User: How can a nanobody grip a surface where hydrophobic side chains lie among glutamates and lysines? It has to cover the oily patches while leaving the charges with water or polar partners. The target is a winged helix-turn-helix transcriptional regulator from Bacteroidota.

Target sequence: MGGAIESLTERQVEILELIKENNKIAYREVAQRLEINNSAVQAHFDTLKEKDIIERIGDTRGYWKILKR

Starting nanobody: EVQLVESGGGLVQAGESLRLSCAASGSTANIRLVGWYRQPPGKQREGVAAIVLDILILYAESVKGRFAISKANAKNTVYLQMNSLRPEDTAVYYCKVMLPGVEYWGQGTQVTVSS

Co-folded model of the target and the binder:
């Protein structure tokens, strides 16, 4: 694992900030607030999940948990 | 605008410790990420450790268990405690802060670990 894996992009940090404010935030609202499309939002969330930085707790009525490392 | 000044680098032998400091000044409100990065000789800059949104601490796998990042908010200073240093930790170490829309970097401090 090189240092590039530990370097979060500004978009990913912005998403983490939105989750910290509202851990039930929908992808559509993230897309609106960051002015990017829904597929870009999904890709960022997938990356954060792959890095074990966030976890989905529950289903569509659940919430995002920011994982401590 | 934010100014960052690193200090604490030097020449040490393998197995020894160093503590780096990064003093931040200027408009430091809304810092989203503060971290340490390093550039080994002849290699690209790589991430070492970061504190994100004051709730998440990240480390490169190669330094987990040996390095510890911390900060003193009252002093606007971030630290990197480097224990059990190895020759491959030799690099110029930089601190970085990320604010909305902008990143600031320090000038770097050299750490050299001899075997």
């Amino acid at each position: 694992m090189g240092g590039a894996i530990e370097s979060l992009t500004e978009r990913q940090v912005e998403i983490l900030e939105l989750i910290k404010e509202n851990n039930k935030i929908a992808y559509r609202e993230v897309a609106q607030r960051l002015e990017i499309n829904n597929s870009a939002v999904q890709a960022h969330f997938d990356t954060l999940k792959e890095k074990d930085i966030i976890e989905r707790i529950g289903d569509t009525r659940g919430y995002w948990k920011i994982l401590k490392r | 605008e934010v100014q960052l000044v690193e200090s604490g680098g030097g020449l040490v032998q393998a197995g020894e410790s160093l503590r780096l400091s990064c003093a931040a000044s200027g408009s430091t409100a809304n810092i989203r990420l503060v971290g340490w990065y390093r550039q080994p000789p002849g290699k690209q800059r790589e991430g070492v450790a970061a504190i994100v949104l004051d709730i998440l601490i990240l480390y490169a796998e190669s330094v987990k268990g040996r390095f510890a990042i911390s900060k003193a908010n009252a002093k606007n200073t971030v630290y990197l405690q480097m224990n059990s240093l190895r020759p491959e930790d030799t690099a110029v170490y930089y601190c970085k802060v990320m604010l909305p829309g902008v990143e600031y970097w320090g000038q770097g401090t050299q750490v050299t670990v001899s075997s």

Reply: Every structure and outcome here is computed, and none rests on a binding measurement. Numbering is sequential along each chain, with no antibody scheme.

Initially, binder R32 forms salt bridges with target E14 and E17, while binder V52, L53 and M98 lie along the same target helix. Binder I55 and L56 reach toward the target's C-terminal end. Each candidate is compared with the parent sequence, the best design so far.

User: What does M to V at position 98, in CDR3, do?

Reply: The candidate ranks lower, so M98 stays. Methionine rests against target E10 and V13, and the shorter, branched valine may fail to reach them, though the variant has no reliable pose to confirm that.

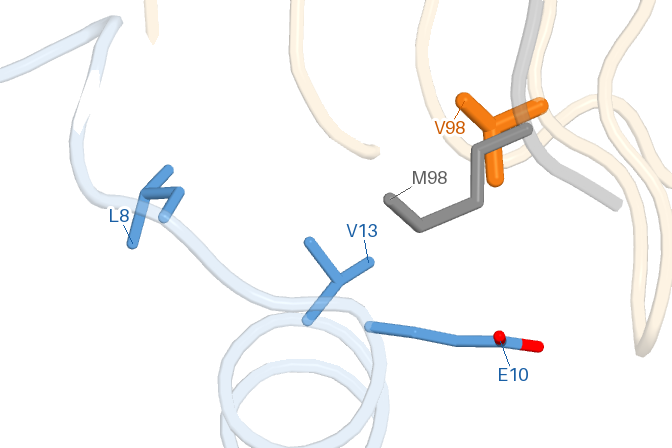
M to V at position 98 near target E10 and V13, with the old side chain gray, the new one orange and target residues blue. Dashes in these pictures mark polar contacts in a single prediction; the text counts only contacts that most of the models share.

User: And L to D at position 56, in CDR2?

Reply: Computed binding goes down sharply. Binder L56 lies against target R69, so an acid might seem a natural partner, but no dependable complex emerges. Losing leucine's nonpolar surface plausibly costs more than a charge pair could return.

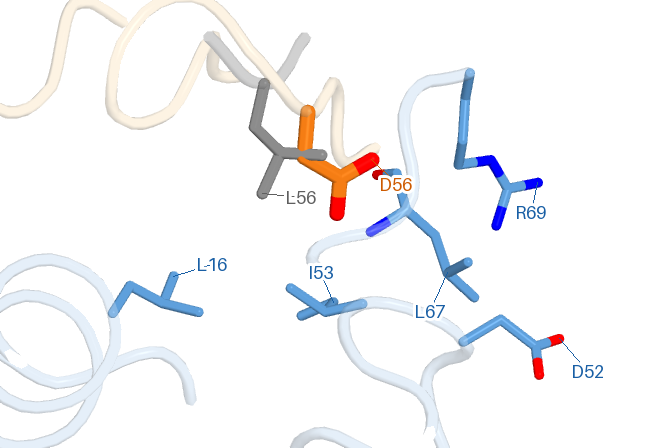
L to D at position 56, with target D52, I53 and R69.

User: What about L to F at position 33, L to R at 58 and L to K at 99 together?

Reply: This candidate comes out behind in the prediction. In the parent sequence, L58 sits against target L8, while binder L33 and L99 only graze target V13 and E10, respectively. The new binding mode is uncertain, and no single substitution can be blamed.

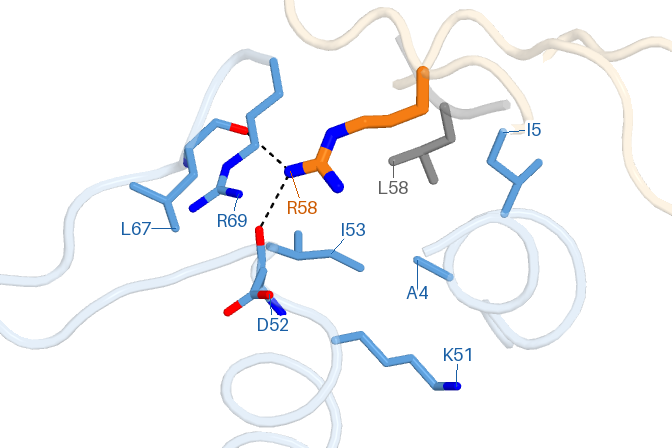
L to R at position 58, with target I5, K51, D52 and R69.

User: How does L to Q at position 56 fare?

Reply: Predicted affinity is lower, and L56 stays. Glutamine cannot be placed with confidence, but it is uncharged, so aspartate's charge is probably not the whole problem. Both may be poor replacements for leucine's hydrocarbon against target R69.

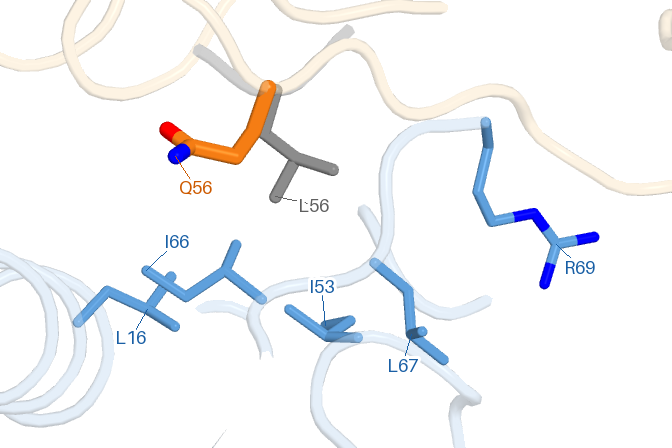
L to Q at position 56, with target I53, L67 and R69.

User: And L to R at position 58, in CDR2, alone?

Reply: It is predicted to be neutral, so the parent sequence stands. Arginine trades contact with target L8 for a hydrogen bond to the backbone of target K51, and binder K64 no longer sits near the like charge of target R69. These effects may cancel. The earlier triple's loss therefore probably involves position 33 or 99.

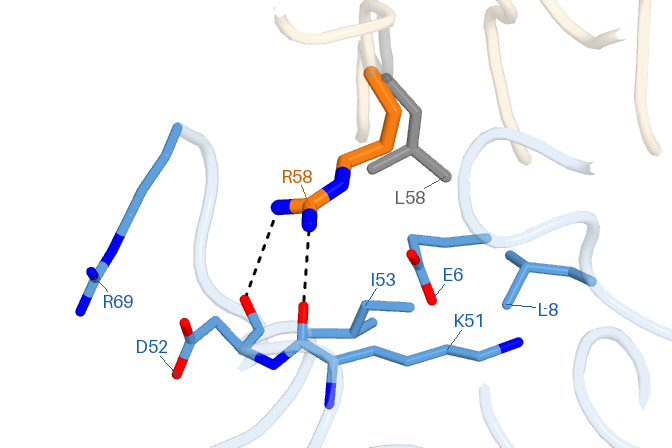
L to R at position 58, with target L8, K51 and R69.

User: What happens with L to S at position 53, in CDR2?

Reply: Computed binding goes up, and S53 enters the parent sequence. Leucine lies against target L16 and E17, with a backbone hydrogen bond to target K20. Serine instead hydrogen-bonds to target E17. Nearby, binder I55 gains contact with target L16, and binder R32 shifts its packing from target V13 to E10 and E14. The polar bond may help, or a smaller residue may let the loop settle.

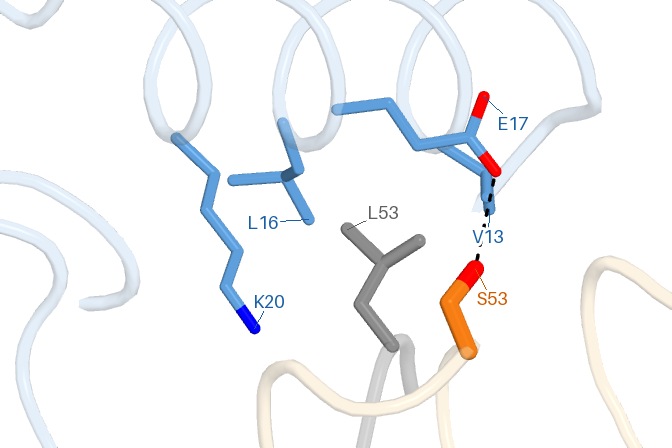
L to S at position 53, with target L16, E17 and K20.

User: Suppose R to K at position 32, L to F at 58 and G to R at 101 are combined?

Reply: The candidate ranks far lower. Binder R32 now forms salt bridges with target E10, E14 and E17, binder L58 meets target I5, and binder G101 has a backbone hydrogen bond to target E10. Lysine keeps the charge but changes the geometry, and replacing glycine may strain CDR3. Without a trustworthy pose, these remain guesses.

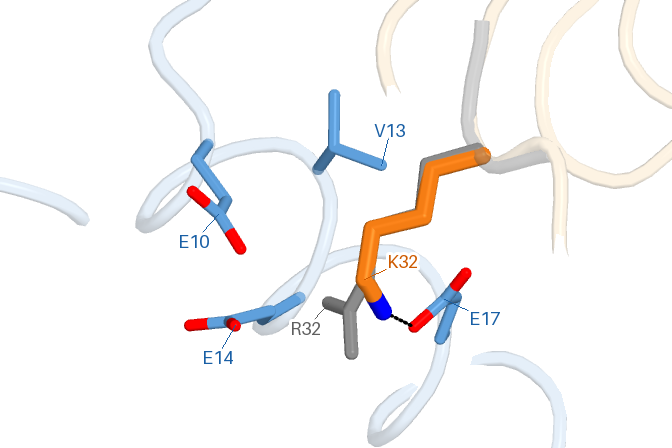
R to K at position 32, with target E10, E14 and E17.

User: What of Y to I at position 59, L to E at 99 and P to Y at 100?

Reply: Together they are predicted to be strongly deleterious. Before and after, position 59 only skims target I5, and positions 99 and 100 skim target E10. Binder M98 gains contact with target T9, while binder R32 loses packing against target E10. These small shifts don't explain the drop, although an added acid near target E10 could be repelled.

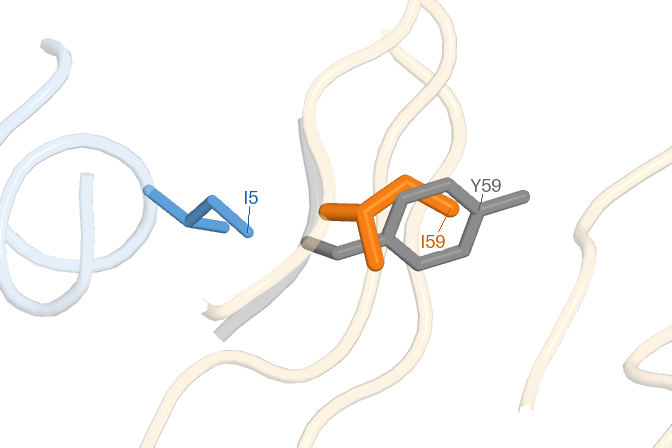
Y to I at position 59, with target I5.

User: And R to S at position 32, D to L at 54 and L to A at 58?

Reply: Predicted affinity is much lower. The substitutions remove the arginine that pairs with the target's glutamates, the aspartate that pairs with target K20, and the leucine that covers target I5. Any of these losses could matter, and the new complex is too uncertain to inspect.

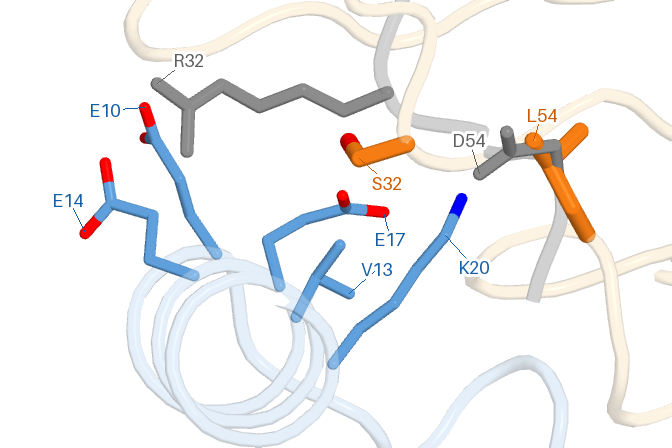
R to S at position 32 and D to L at 54, with target E10, E14, E17 and K20.

User: How about R to L at position 32, L to F at 33 and S to V at 53?

Reply: This candidate comes out ahead in the prediction and becomes the parent sequence. In CDR1, L32 gives up the salt bridges and lies across target V13, E14 and E17, while F33 makes fuller contact with target V13. Binder V53 nestles against target L16 and E17 and restores the backbone hydrogen bond to target K20.

Elsewhere, binder A50 meets target I5, and binder G101 and V102 gain backbone hydrogen bonds to target E14 and E10, although binder I55 loses target L16 and E17. Nonpolar side chains may suit the glutamates' carbon stems while backbone satisfies their charged tips. Credit belongs to the set.

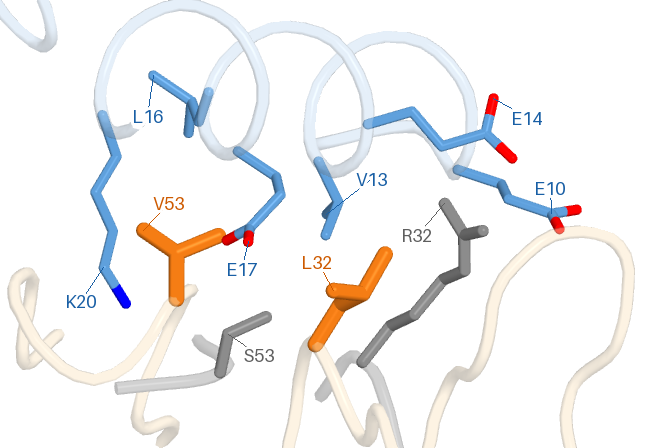
R to L at position 32 and S to V at 53, with target V13, E14, L16 and E17.

User: What follows from A to M at position 50, L to I at 58 and M to L at 98?

Reply: Computed binding goes down steeply. Positions 50 and 58 still touch target I5, with I58 adding target A4, and L98 keeps target V13 while adding E10. However, the backbone hydrogen bonds just gained by binder G101 and V102 disappear. Even hydrophobic swaps may nudge CDR3 out of register.

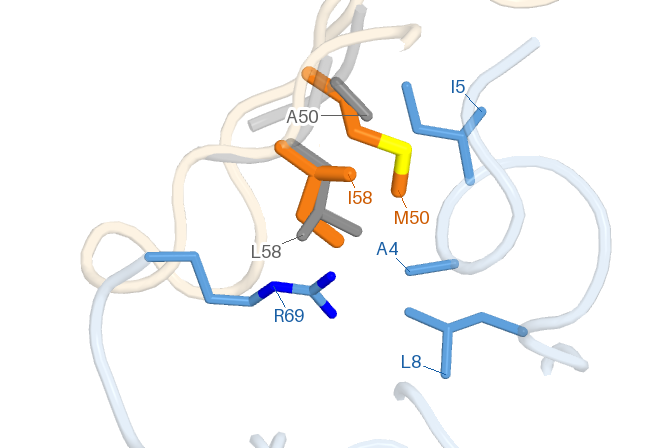
L to I at position 58 and A to M at 50, with target A4, I5 and L8.

User: And A to S at position 29, in CDR1?

Reply: The ranking is essentially unchanged, and A29 stays. Neither residue makes lasting contact with the target, so the hydroxyl presumably has little to offer the interface.

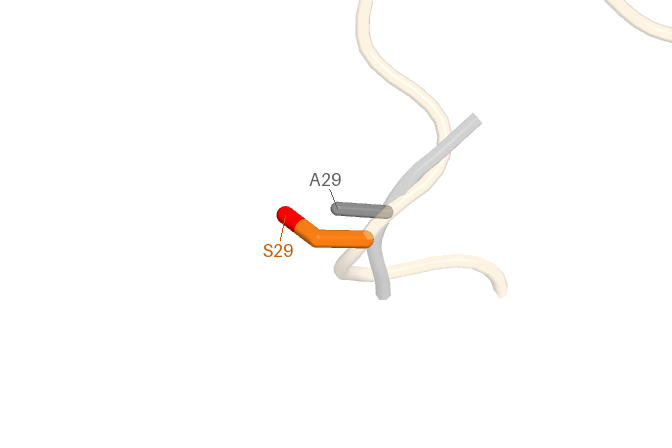
A to S at position 29, with no target residue close enough to draw.

User: What does P to Y at position 100 do alone?

Reply: It is predicted to be beneficial, and Y100 joins the parent sequence. Proline only brushes target E10 and E14, whereas tyrosine spreads over target E14, E17 and L34. The broad ring appears to outweigh binder L32 losing contact with target V13. This substitution also belongs to an earlier losing triple, where its companions or the different parent sequence may have masked its value.

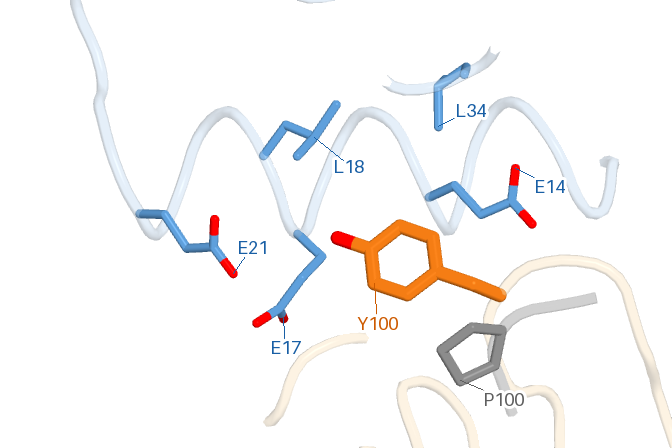
P to Y at position 100, with target E14, E17 and L34.

User: And V to L at position 53?

Reply: The candidate falls far behind in the prediction. Valine fits against target L16 and E17, while leucine yields no convincing pose. Since serine also outranks leucine here, the likeliest reading is that space is limited.

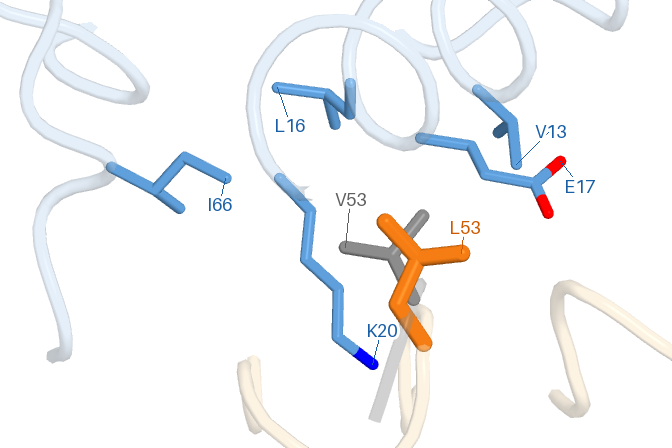
V to L at position 53, with target L16, E17 and K20.

User: What about V to I at position 52, next door?

Reply: Predicted affinity is about level, so V52 stays. Valine touches target L8 and V13, and isoleucine keeps only V13. This spot seems to tolerate an extra carbon without profiting from it.

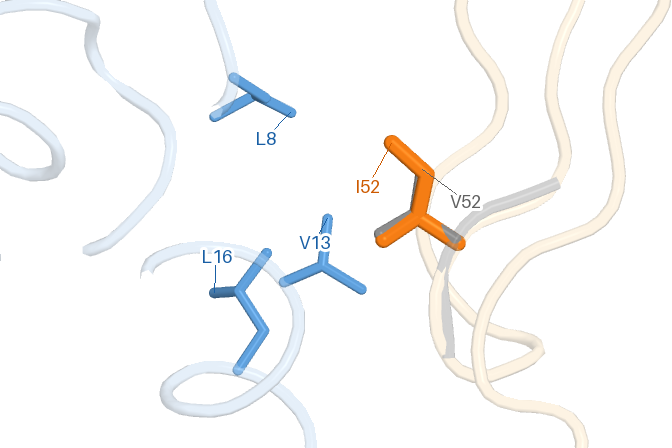
V to I at position 52, with target L8, V13 and L16.

User: How do L to F at position 32, F to Y at 33 and D to Y at 54 fare?

Reply: They rank much lower. Binder L32 rests on target E14 and E17, binder F33 covers target V13, and binder D54 now hardly reaches target K20. Bulkier rings may crowd the helix, or a hydroxyl may suit target V13 poorly, but no reliable structure separates these possibilities.

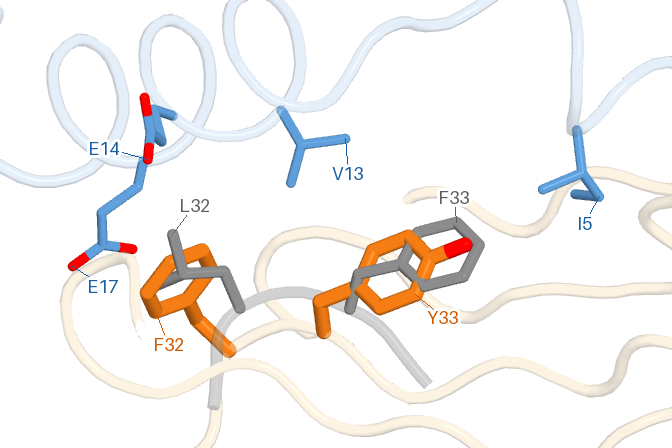
L to F at position 32 and F to Y at 33, with target V13, E14 and E17.

User: And L to R at position 56?

Reply: Computed binding holds about steady, and L56 is kept. Arginine preserves the contact with target R69, adds target I53 and K68, and hydrogen-bonds to the backbone of target D52 and L67. Meanwhile, binder L32 regains target V13, binder V52 loses it, and binder Y100 loses target L34. Arginine's long carbon stem may stand in for leucine in a way that aspartate and glutamine cannot.

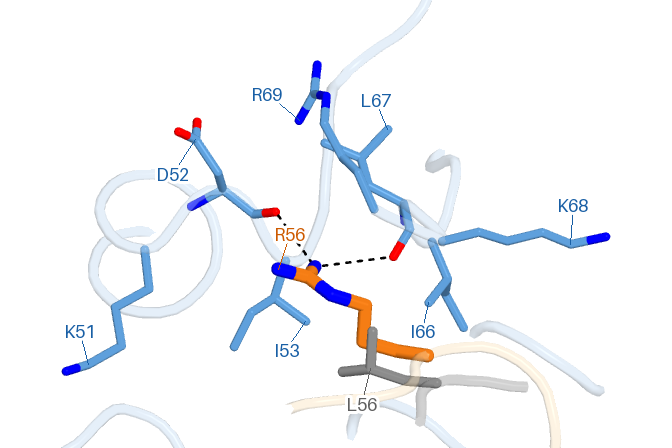
L to R at position 56, with target D52, I53, L67, K68 and R69.

User: Which design ranks highest overall?

Reply: The one carrying R to L at position 32, L to F at 33, L to V at 53 and P to Y at 100. It ranks far higher than the start, and its interface is predicted with confidence.

Final sequence: EVQLVESGGGLVQAGESLRLSCAASGSTANILFVGWYRQPPGKQREGVAAIVVDILILYAESVKGRFAISKANAKNTVYLQMNSLRPEDTAVYYCKVMLYGVEYWGQGTQVTVSS

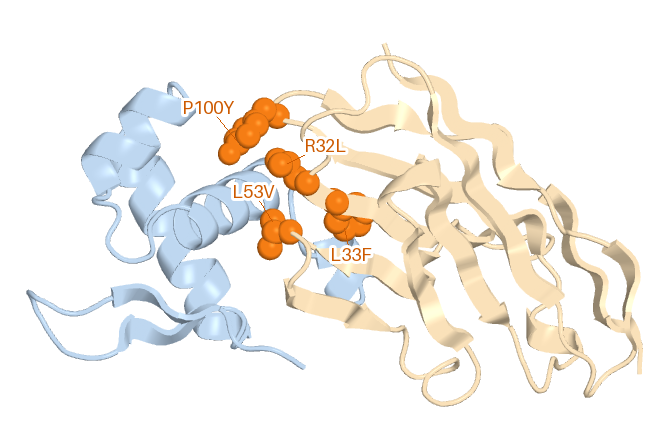
The final complex, with the target pale blue, the binder pale orange and side chains that differ from the start as orange spheres.

User: What does this target want from a binder?

Reply: The predictions favor closely fitted nonpolar cover for its acidic helix: leucine at binder position 32 and tyrosine at 100 over target E14 and E17, with binder F33, V52 and M98 around target V13. They favor a compact residue at 53, and a CDR3 whose G101 and V102 backbone can hydrogen-bond to target E14 and E10.

On the flanks, binder Y37, A50 and L58 gather around target I5, and binder I55 lies against target K20, I66 and K68. Binder position 56 does best with a substantial hydrocarbon stretch beside target R69.

The predictions disfavor leucine at 53, valine at 98, and aspartate or glutamine at 56. Charges at 99, added bulk at 32, 33 and 54, and swaps that disturb the CDR3 hydrogen bonds also look risky, though that evidence comes only from combined substitutions.